Client: My target is non-histone chromosomal protein 6 from a fungus, and my binder is a nanobody.

Target sequence: MPKAASGEKKSRRAAKDKNAPKRPLSAYMFFSKDYRERVKTENADATFGQIGKILGEMWRSMGDDQKAPYDKKAKEDKARYEREKNALKA

Starting design: EVQLVESGGGLVQPGGSLRLSCAASGFTFRDHWMSWVRQAPGKGLEWIGRIYVSGITNYNPSLKSLVTISRDNSKNTLYLQMNSLRAEDTATYYCARTNYVGEDFEYWGQGTTVTVSS

Modelled complex:
């Protein structure tokens, strides 16, 4: 990686990162957002990491019909990301 | 065919301890959530707790200090350790395979009876 002439400003990279479209969320991420609070309530003593493991177990056990709404949300968010990414190309 | 067979019940004095076993067959035991429930004479079902695939446990808050659920995947066996038993713990104890939401018990054993009496 060539060193930019030492004077490449970090503020410019931070500004670019702030303006970049947010990466699309996966179907699992949408599922997790819907179920995290229920899992926390049902498992009051569980740590944050344990909540994540339980959510993963739920997701892996779900049938295609149960996953379909989240697959749809992920497809829509990917389309959102592609539109925003293309709008930045000039 | 899925089978769940509880054992280890019997007569125990107040303050005593007991470990129940549930032998599982006919399915891939390590891949399923498992639960213990009980039914006291003349009462409805009372959920005791659940163990996840990862080994994480979740207990009925009123029983949490008295019980421990564990599993041994190499023996396809679910365990319930009960301590400091009281007369009100007299019940038939069932193991069950549960779905990912934890409330629907797909398969049940026939139960093992625990009697706590002086």
């Amino acid at each position: 990686m060539p060193k930019a002439a030492s004077g490449e400003k970090k503020s410019r990279r931070a500004a670019k990162d702030k303006n970049a479209p947010k990466r699309p969320l996966s179907a699992y991420m949408f599922f997790s957002k819907d179920y995290r609070e229920r899992v926390k309530t049902e498992n009051a003593d569980a740590t944050f990491g344990q909540i994540g493991k339980i959510l993963g177990e739920m997701w892996r056990s779900m049938g295609d019909d149960q996953k379909a709404p989240y697959d749809k949300k992920a497809k829509e968010d990917k389309a959102r990301y592609e539109r925003e990414k293309n709008a930045l190309k000039a | 065919e899925v089978q769940l067979v509880e054992s280890g019940g019997g007569l125990v004095q107040p303050g005593g301890s007991l470990r129940l076993s549930c032998a599982a067959s006919g399915f891939t035991f390590r891949d399923h959530w498992m639960s213990w429930v009980r039914q006291a004479p003349g009462k409805g079902l009372e959920w005791i707790g659940r163990i996840y695939v990862s080994g994480i446990t979740n207990y009925n808050p009123s029983l949490k200090s008295l019980v421990t659920i564990s599993r041994d995947n190499s023996k396809n066996t679910l365990y319930l350790q009960m301590n400091s038993l009281r007369a009100e713990d007299t019940a038939t104890y069932y193991c069950a395979r549960t779905n990912y939401v934890g409330e629907d018990f797909e398969y049940w054993g026939q139960g093992t009876t625990v009697t706590v009496s002086s």

How does this design sit on the target?

Consultant: The structures and binding effects are all computed, and it would take experiments to confirm them. Numbering runs sequentially along each chain, without an antibody scheme.

The nanobody lies mainly against a helix. In CDR1, W33 rests on target I54, E57 and M58 and hydrogen-bonds to E57. In CDR2, the V53 backbone and both the backbone and side chain of S54 also bond to that glutamate, while I56 covers target Q50, K53 and I54. Binder Y52 and N58 reach the target's loop residue N43, and framework K64 forms a salt bridge with target D45. From CDR3, Y100 leans on target M58.

Client: What does Y100P do?

Consultant: Predicted binding is much stronger, and this mutant becomes the current lead. Where tyrosine met only target M58, proline fits against M58 and S61, and its backbone accepts a hydrogen bond from target R38. Next door, binder V101 gains contact with target Y35 and its own backbone bond to R38. Proline's small, rigid ring may settle CDR3 into a shape that suits this surface.

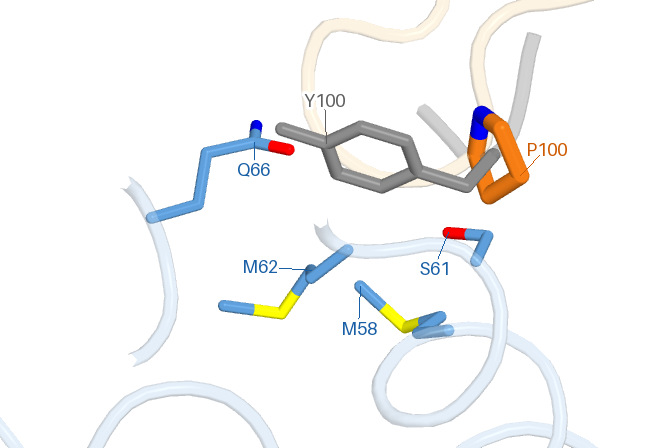
Y100P near target M58, S61, M62 and Q66, with the old side chain gray, the new one orange and target residues blue. These views use one predicted model apiece and draw its polar contacts as dashes; the description keeps to bonds found in a majority of the models.

Client: And adding V101I with G102T, further along CDR3?

Consultant: The pair scores above the current lead and is carried forward with Y100P. Isoleucine keeps valine's contacts with target Y35, M62 and R38, and with one more carbon it also reaches M58. Elsewhere, binder R50 gains a salt bridge to target E42. Position 102 has no lasting contact as either glycine or threonine. Fuller hydrophobic packing is a plausible cause, but neither replacement can be credited separately.

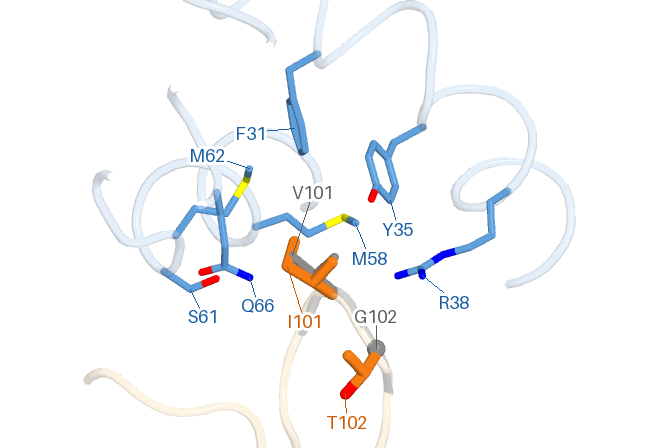
V101I and G102T, with target residues including Y35, R38, M58 and M62.

Client: How does Y52R fare in CDR2?

Consultant: It is computed to be strongly unfavorable. Tyrosine hydrogen-bonds to target N43 and lies against N43 and I54, whereas the arginine mutant cannot be placed reliably. A flexible, charged chain probably substitutes poorly for a ring beside I54.

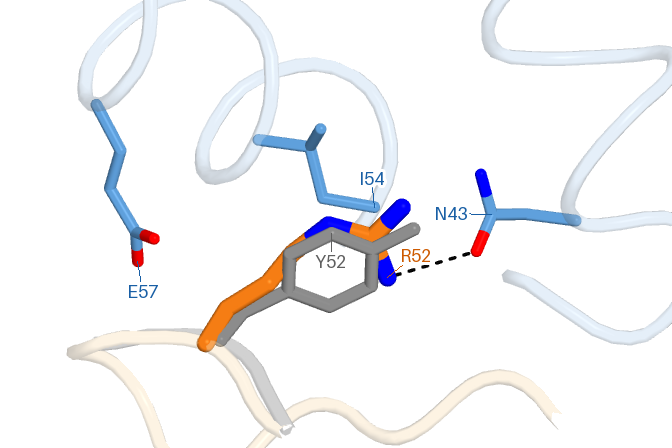
Y52R beside target N43, I54 and E57.

Client: What about S54T together with E103D?

Consultant: This mutant scores below the current lead. Threonine preserves both of serine's hydrogen bonds to target E57. In CDR3, E103 lies along target R38 and forms a salt bridge with it, close to the like-charged target E42. Aspartate keeps the bridge and that acidic neighbor but loses the packing. The cost could come from threonine's added methyl group, the repositioned charge, or both.

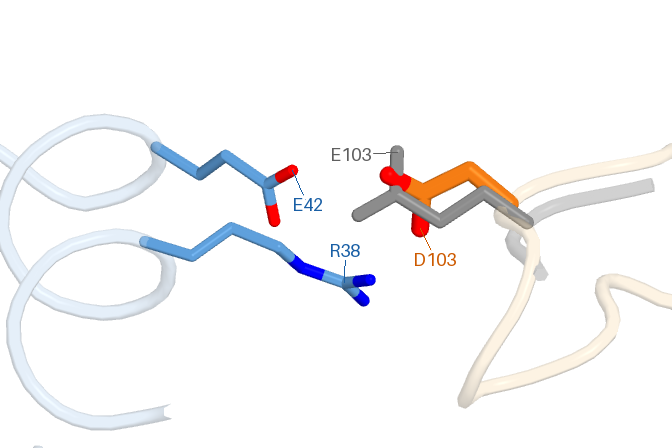
E103D with target R38 and E42.

Client: Suppose S54R is combined with I101D.

Consultant: Predicted binding is far weaker, and no dependable bound arrangement emerges. Arginine puts a long side chain where serine bonds closely to target E57. Aspartate brings a charge to the spot where isoleucine meets target Y35, M58 and M62, and burying a charge among such groups is usually costly. Either replacement could be responsible.

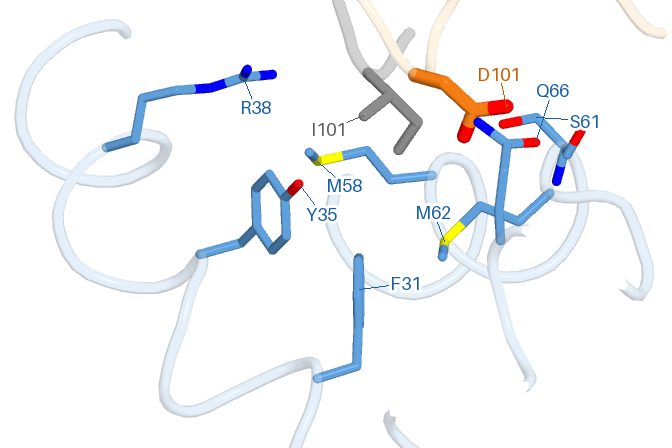
I101D laid onto the earlier design's pose, near target Y35, R38, M58 and M62.

Client: What happens with two asparagines, V53N and S54N?

Consultant: They score far below the current lead. Binder V53 and S54 both hold target E57 through their backbones, with valine adding packing and serine a hydroxyl bond. The mutant's placement is too uncertain to assign new contacts. Asparagine can hydrogen-bond too, but the pair may disturb the loop geometry around the glutamate.

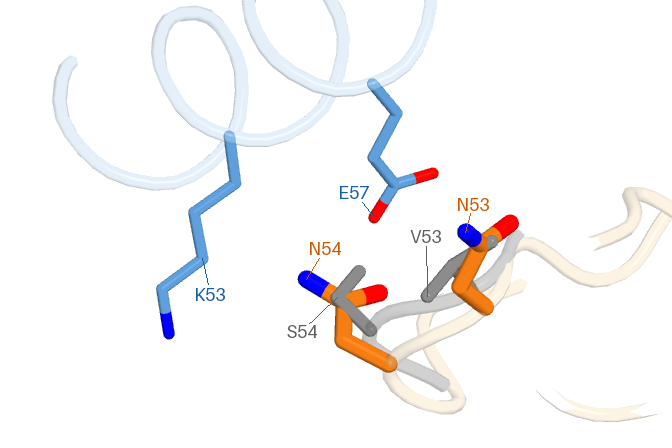
V53N and S54N overlaid on the earlier design's pose, beside target K53 and E57.

Client: Back in CDR3, what does P100M give?

Consultant: It scores about level with the current lead, so proline stays. Methionine touches target E57 and S61, giving up proline's contact with M58 and backbone bond to R38. Binder W33 also stops packing against E57, E103 stops packing against R38, and R50 loses its bridge to target E42. The contacts don't explain why these losses cost so little.

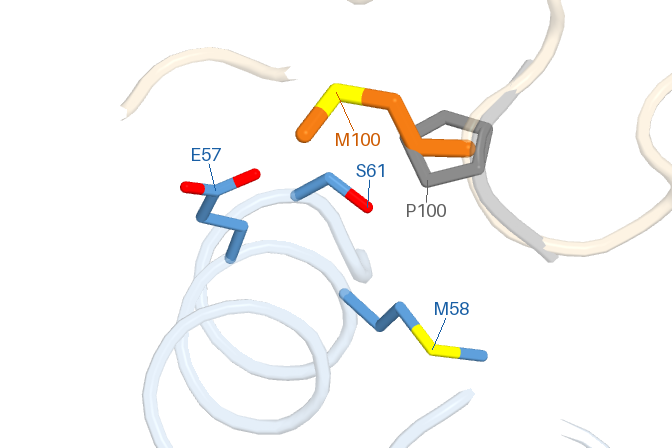
P100M next to target E57, M58 and S61.

Client: And Y52V?

Consultant: That replacement is computed to be unfavorable. Valine touches target E57, but tyrosine's hydrogen bond to N43 and its packing against N43 and I54 are gone. Binder R50 trades its bridge to target E42 for a hydrogen bond to N43, and binder E103 no longer lies along R38. Valine seems too short to do the ring's job, and it has no hydroxyl.

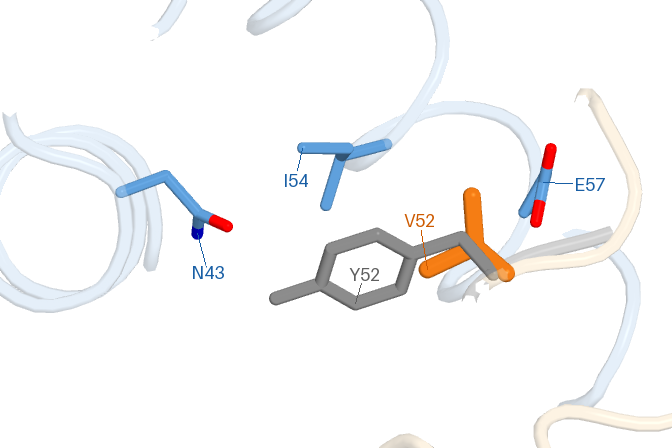
Y52V with target N43, I54 and E57.

Client: How about E103Y?

Consultant: Predicted binding is weaker. Tyrosine rests against target E42, removing the close approach of two negative charges, but glutamate's salt bridge and packing with target R38 disappear. Binder P100 loses its backbone bond to R38 as well, which suggests that accommodating the bulky ring shifts CDR3.

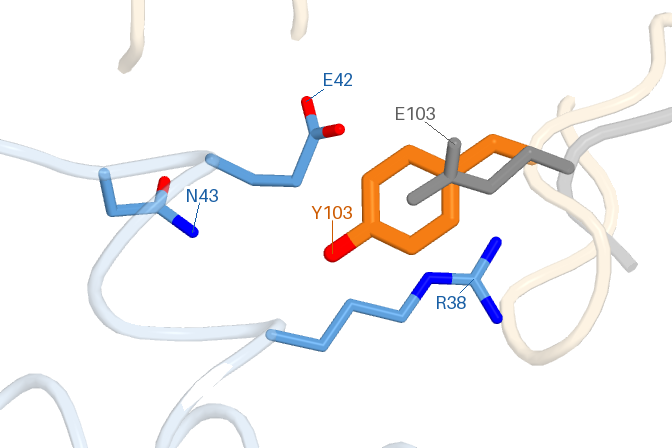
E103Y near target R38, E42 and N43.

Client: What is the effect of T57R in CDR2?

Consultant: Predicted binding is essentially unchanged, and the current lead keeps threonine. That residue only grazes target N43, and arginine finds no consistent partner. This fits a side chain with little part in the interface.

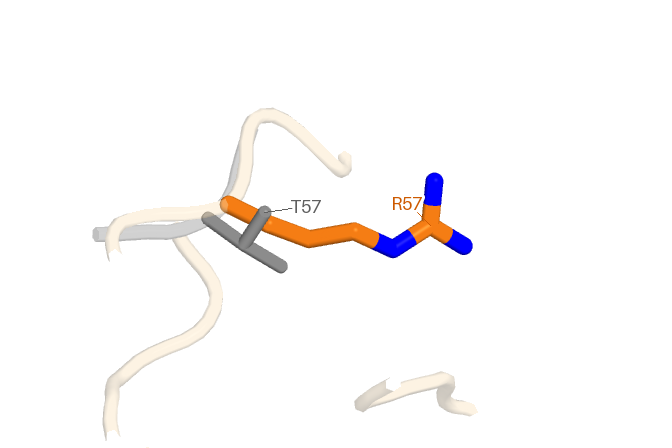
T57R, with no target residue close enough to be drawn.

Client: What if S54R is paired with N58H?

Consultant: The combination is computed to be highly unfavorable, with no trustworthy model of the complex. In the current lead, S54 bonds to target E57 and N58 to the backbone of target E42. Both mutants carrying S54R fare very badly, hinting that arginine fits poorly despite the opposite charge nearby. Each includes another replacement, though, so the case is unproven.

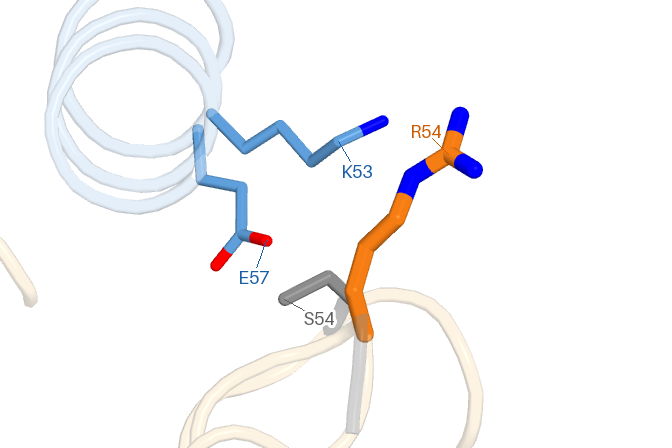
S54R beside target K53 and E57.

Client: Over in CDR1, what does W33E do?

Consultant: It scores far below the current lead. Tryptophan spreads across target I54, E57 and M58 while hydrogen-bonding to E57. The mutant has no reliable position on the target, but the likely trouble is twofold: glutamate removes a broad nonpolar surface and brings a negative charge toward another.

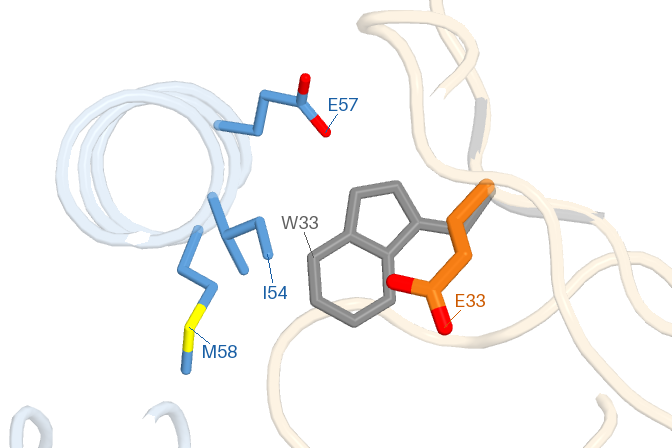
W33E laid onto the earlier design's pose, with target I54, E57 and M58.

Client: And Y52I with N58L?

Consultant: Together they weaken predicted binding. Isoleucine contacts target I54 and E57 but lacks tyrosine's hold on N43. Leucine only brushes target E42 and N43, and its side chain cannot make asparagine's bond to the E42 backbone. Binder R50 switches from E42 to N43, and E103 loses its packing against target R38. Stripping out polar groups probably suits this polar patch badly.

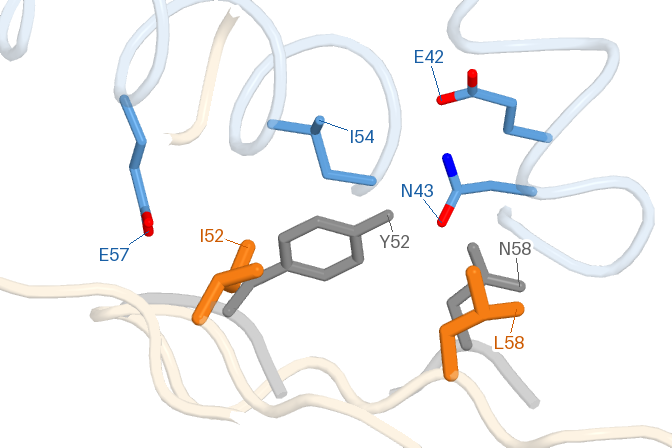
Y52I and N58L among target E42, N43, I54 and E57.

Client: How does V53Y compare?

Consultant: The mutant scores below the current lead. Like valine, tyrosine sits against target E57 and bonds to it through the backbone, so the contacts leave the drop unexplained. The larger ring gains no new partner.

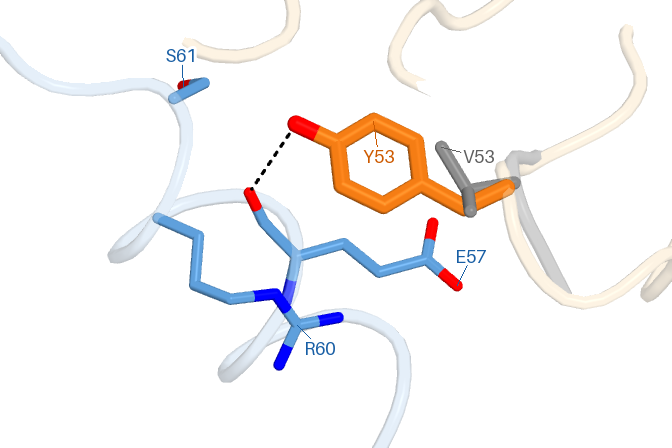
V53Y near target E57, R60 and S61.

Client: What about Y52V and N58L in one mutant?

Consultant: This pairing is computed to be unfavorable. Valine meets target E57 in place of N43 and I54, and leucine exchanges the bond to the target's E42 backbone for glancing contact. Binder R50 again moves from E42 to N43, and E103's packing with target R38 is lost. Since Y52V is unfavorable alone, leucine's share is unclear, but it does not make up the loss.

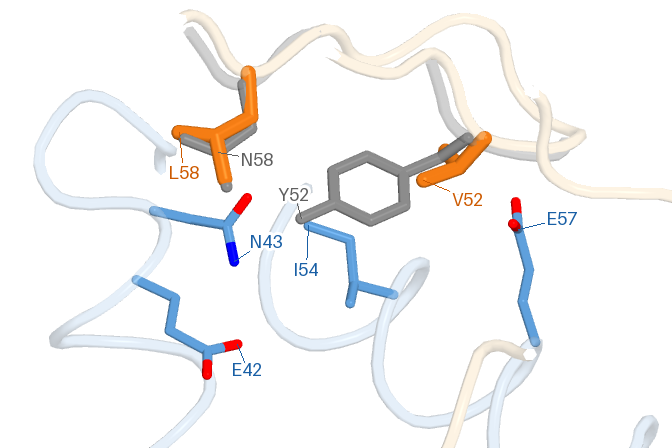
Y52V and N58L with target E42, N43, I54 and E57.

Client: Where does V53K plus N58Y land?

Consultant: Its predicted binding is weaker than the current lead's. Lysine retains valine's packing and backbone bond with target E57, but puts a positive charge near target R60. Tyrosine leans on target E42 without asparagine's bond to its backbone. Repulsion, the missing bond or both may account for the result.

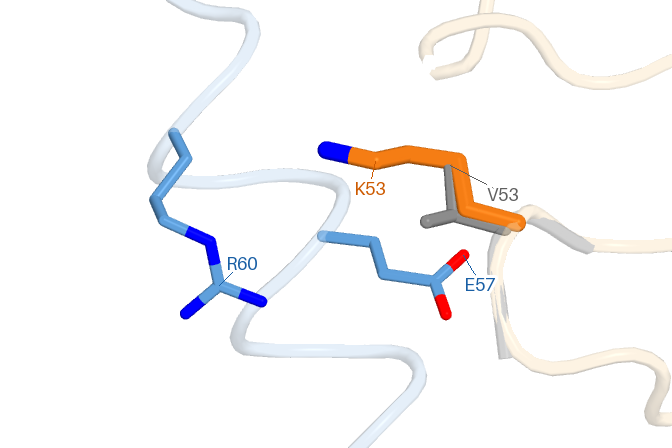
V53K beside target E57 and R60.

Client: What happens with E103G?

Consultant: It scores about the same as the current lead and is not carried forward. Glycine has no persistent target contact, so the salt bridge and packing with target R38 go, along with the like charge near E42. Attraction and repulsion may roughly cancel here. That also suggests E103Y suffers more from its bulk than from losing the bridge.

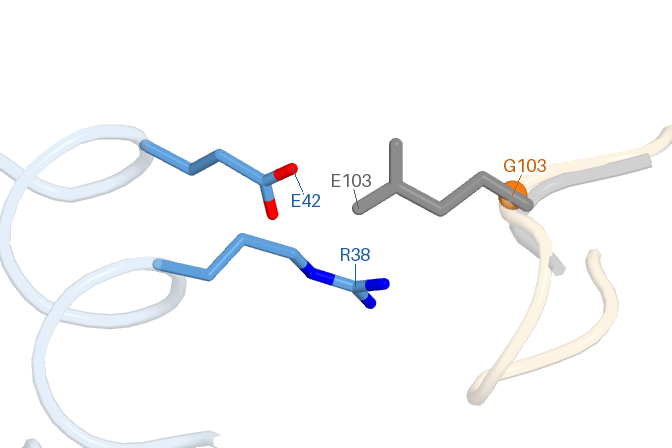
E103G with target R38 and E42.

Client: And P100V?

Consultant: Valine is computed to be unfavorable there. It reproduces proline's backbone bond to target R38 and its contacts with M58 and S61. However, binder W33 loses its packing against target E57, and I101 no longer reaches M58. A side chain that branches so near the backbone may nudge its neighbors out of place.

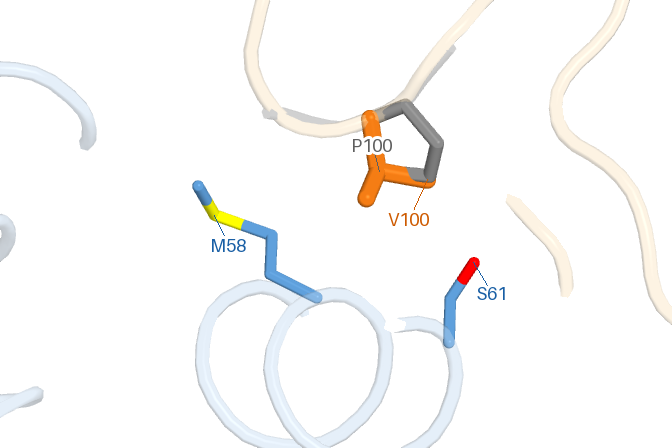
P100V next to target M58 and S61.

Client: Which design ranks highest overall?

Consultant: The one carrying Y100P, V101I and G102T. It scores far above the starting design, and its interface is predicted with confidence.

Final design: EVQLVESGGGLVQPGGSLRLSCAASGFTFRDHWMSWVRQAPGKGLEWIGRIYVSGITNYNPSLKSLVTISRDNSKNTLYLQMNSLRAEDTATYYCARTNPITEDFEYWGQGTTVTVSS

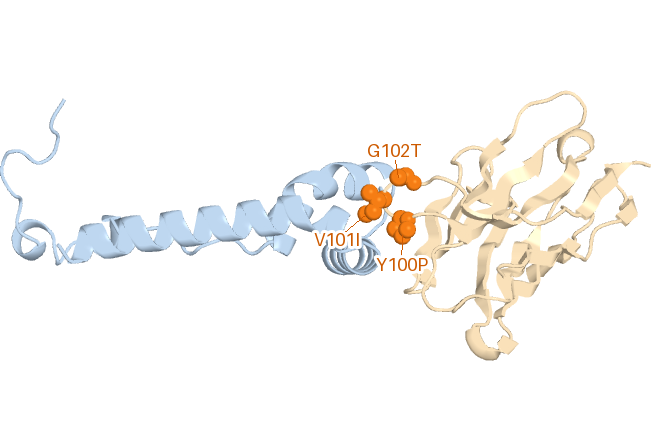
The whole final complex, with the target pale blue, the binder pale orange and side chains that differ from the start as orange spheres.

Client: So what does this target want from a binder?

Consultant: The predictions favor aromatic packing and close hydrogen bonding around target I54, E57 and M58. On the binder, that means tryptophan at 33, compact valine and serine at 53 and 54, and tyrosine at 52 to span target I54 and N43. Binder N58 adds a polar link to the target's E42 backbone, though its value is never isolated. Binder R50, I56 and K64 also make contacts, but no mutant tests them.

In CDR3, they favor proline at 100, with methionine about equal, and hydrophobic isoleucine at 101 against target Y35, M58 and M62, accompanied by T102. There is some freedom at binder position 57, which accepts arginine, and at 103, which accepts glycine.

They argue most strongly against glutamate at 33 and arginine at 52, and also against valine at 52 or 100 and tyrosine at 53 or 103. On the less certain evidence of paired replacements, avoid larger side chains at 54, an acid at 101, and a positive charge at 53 near target R60.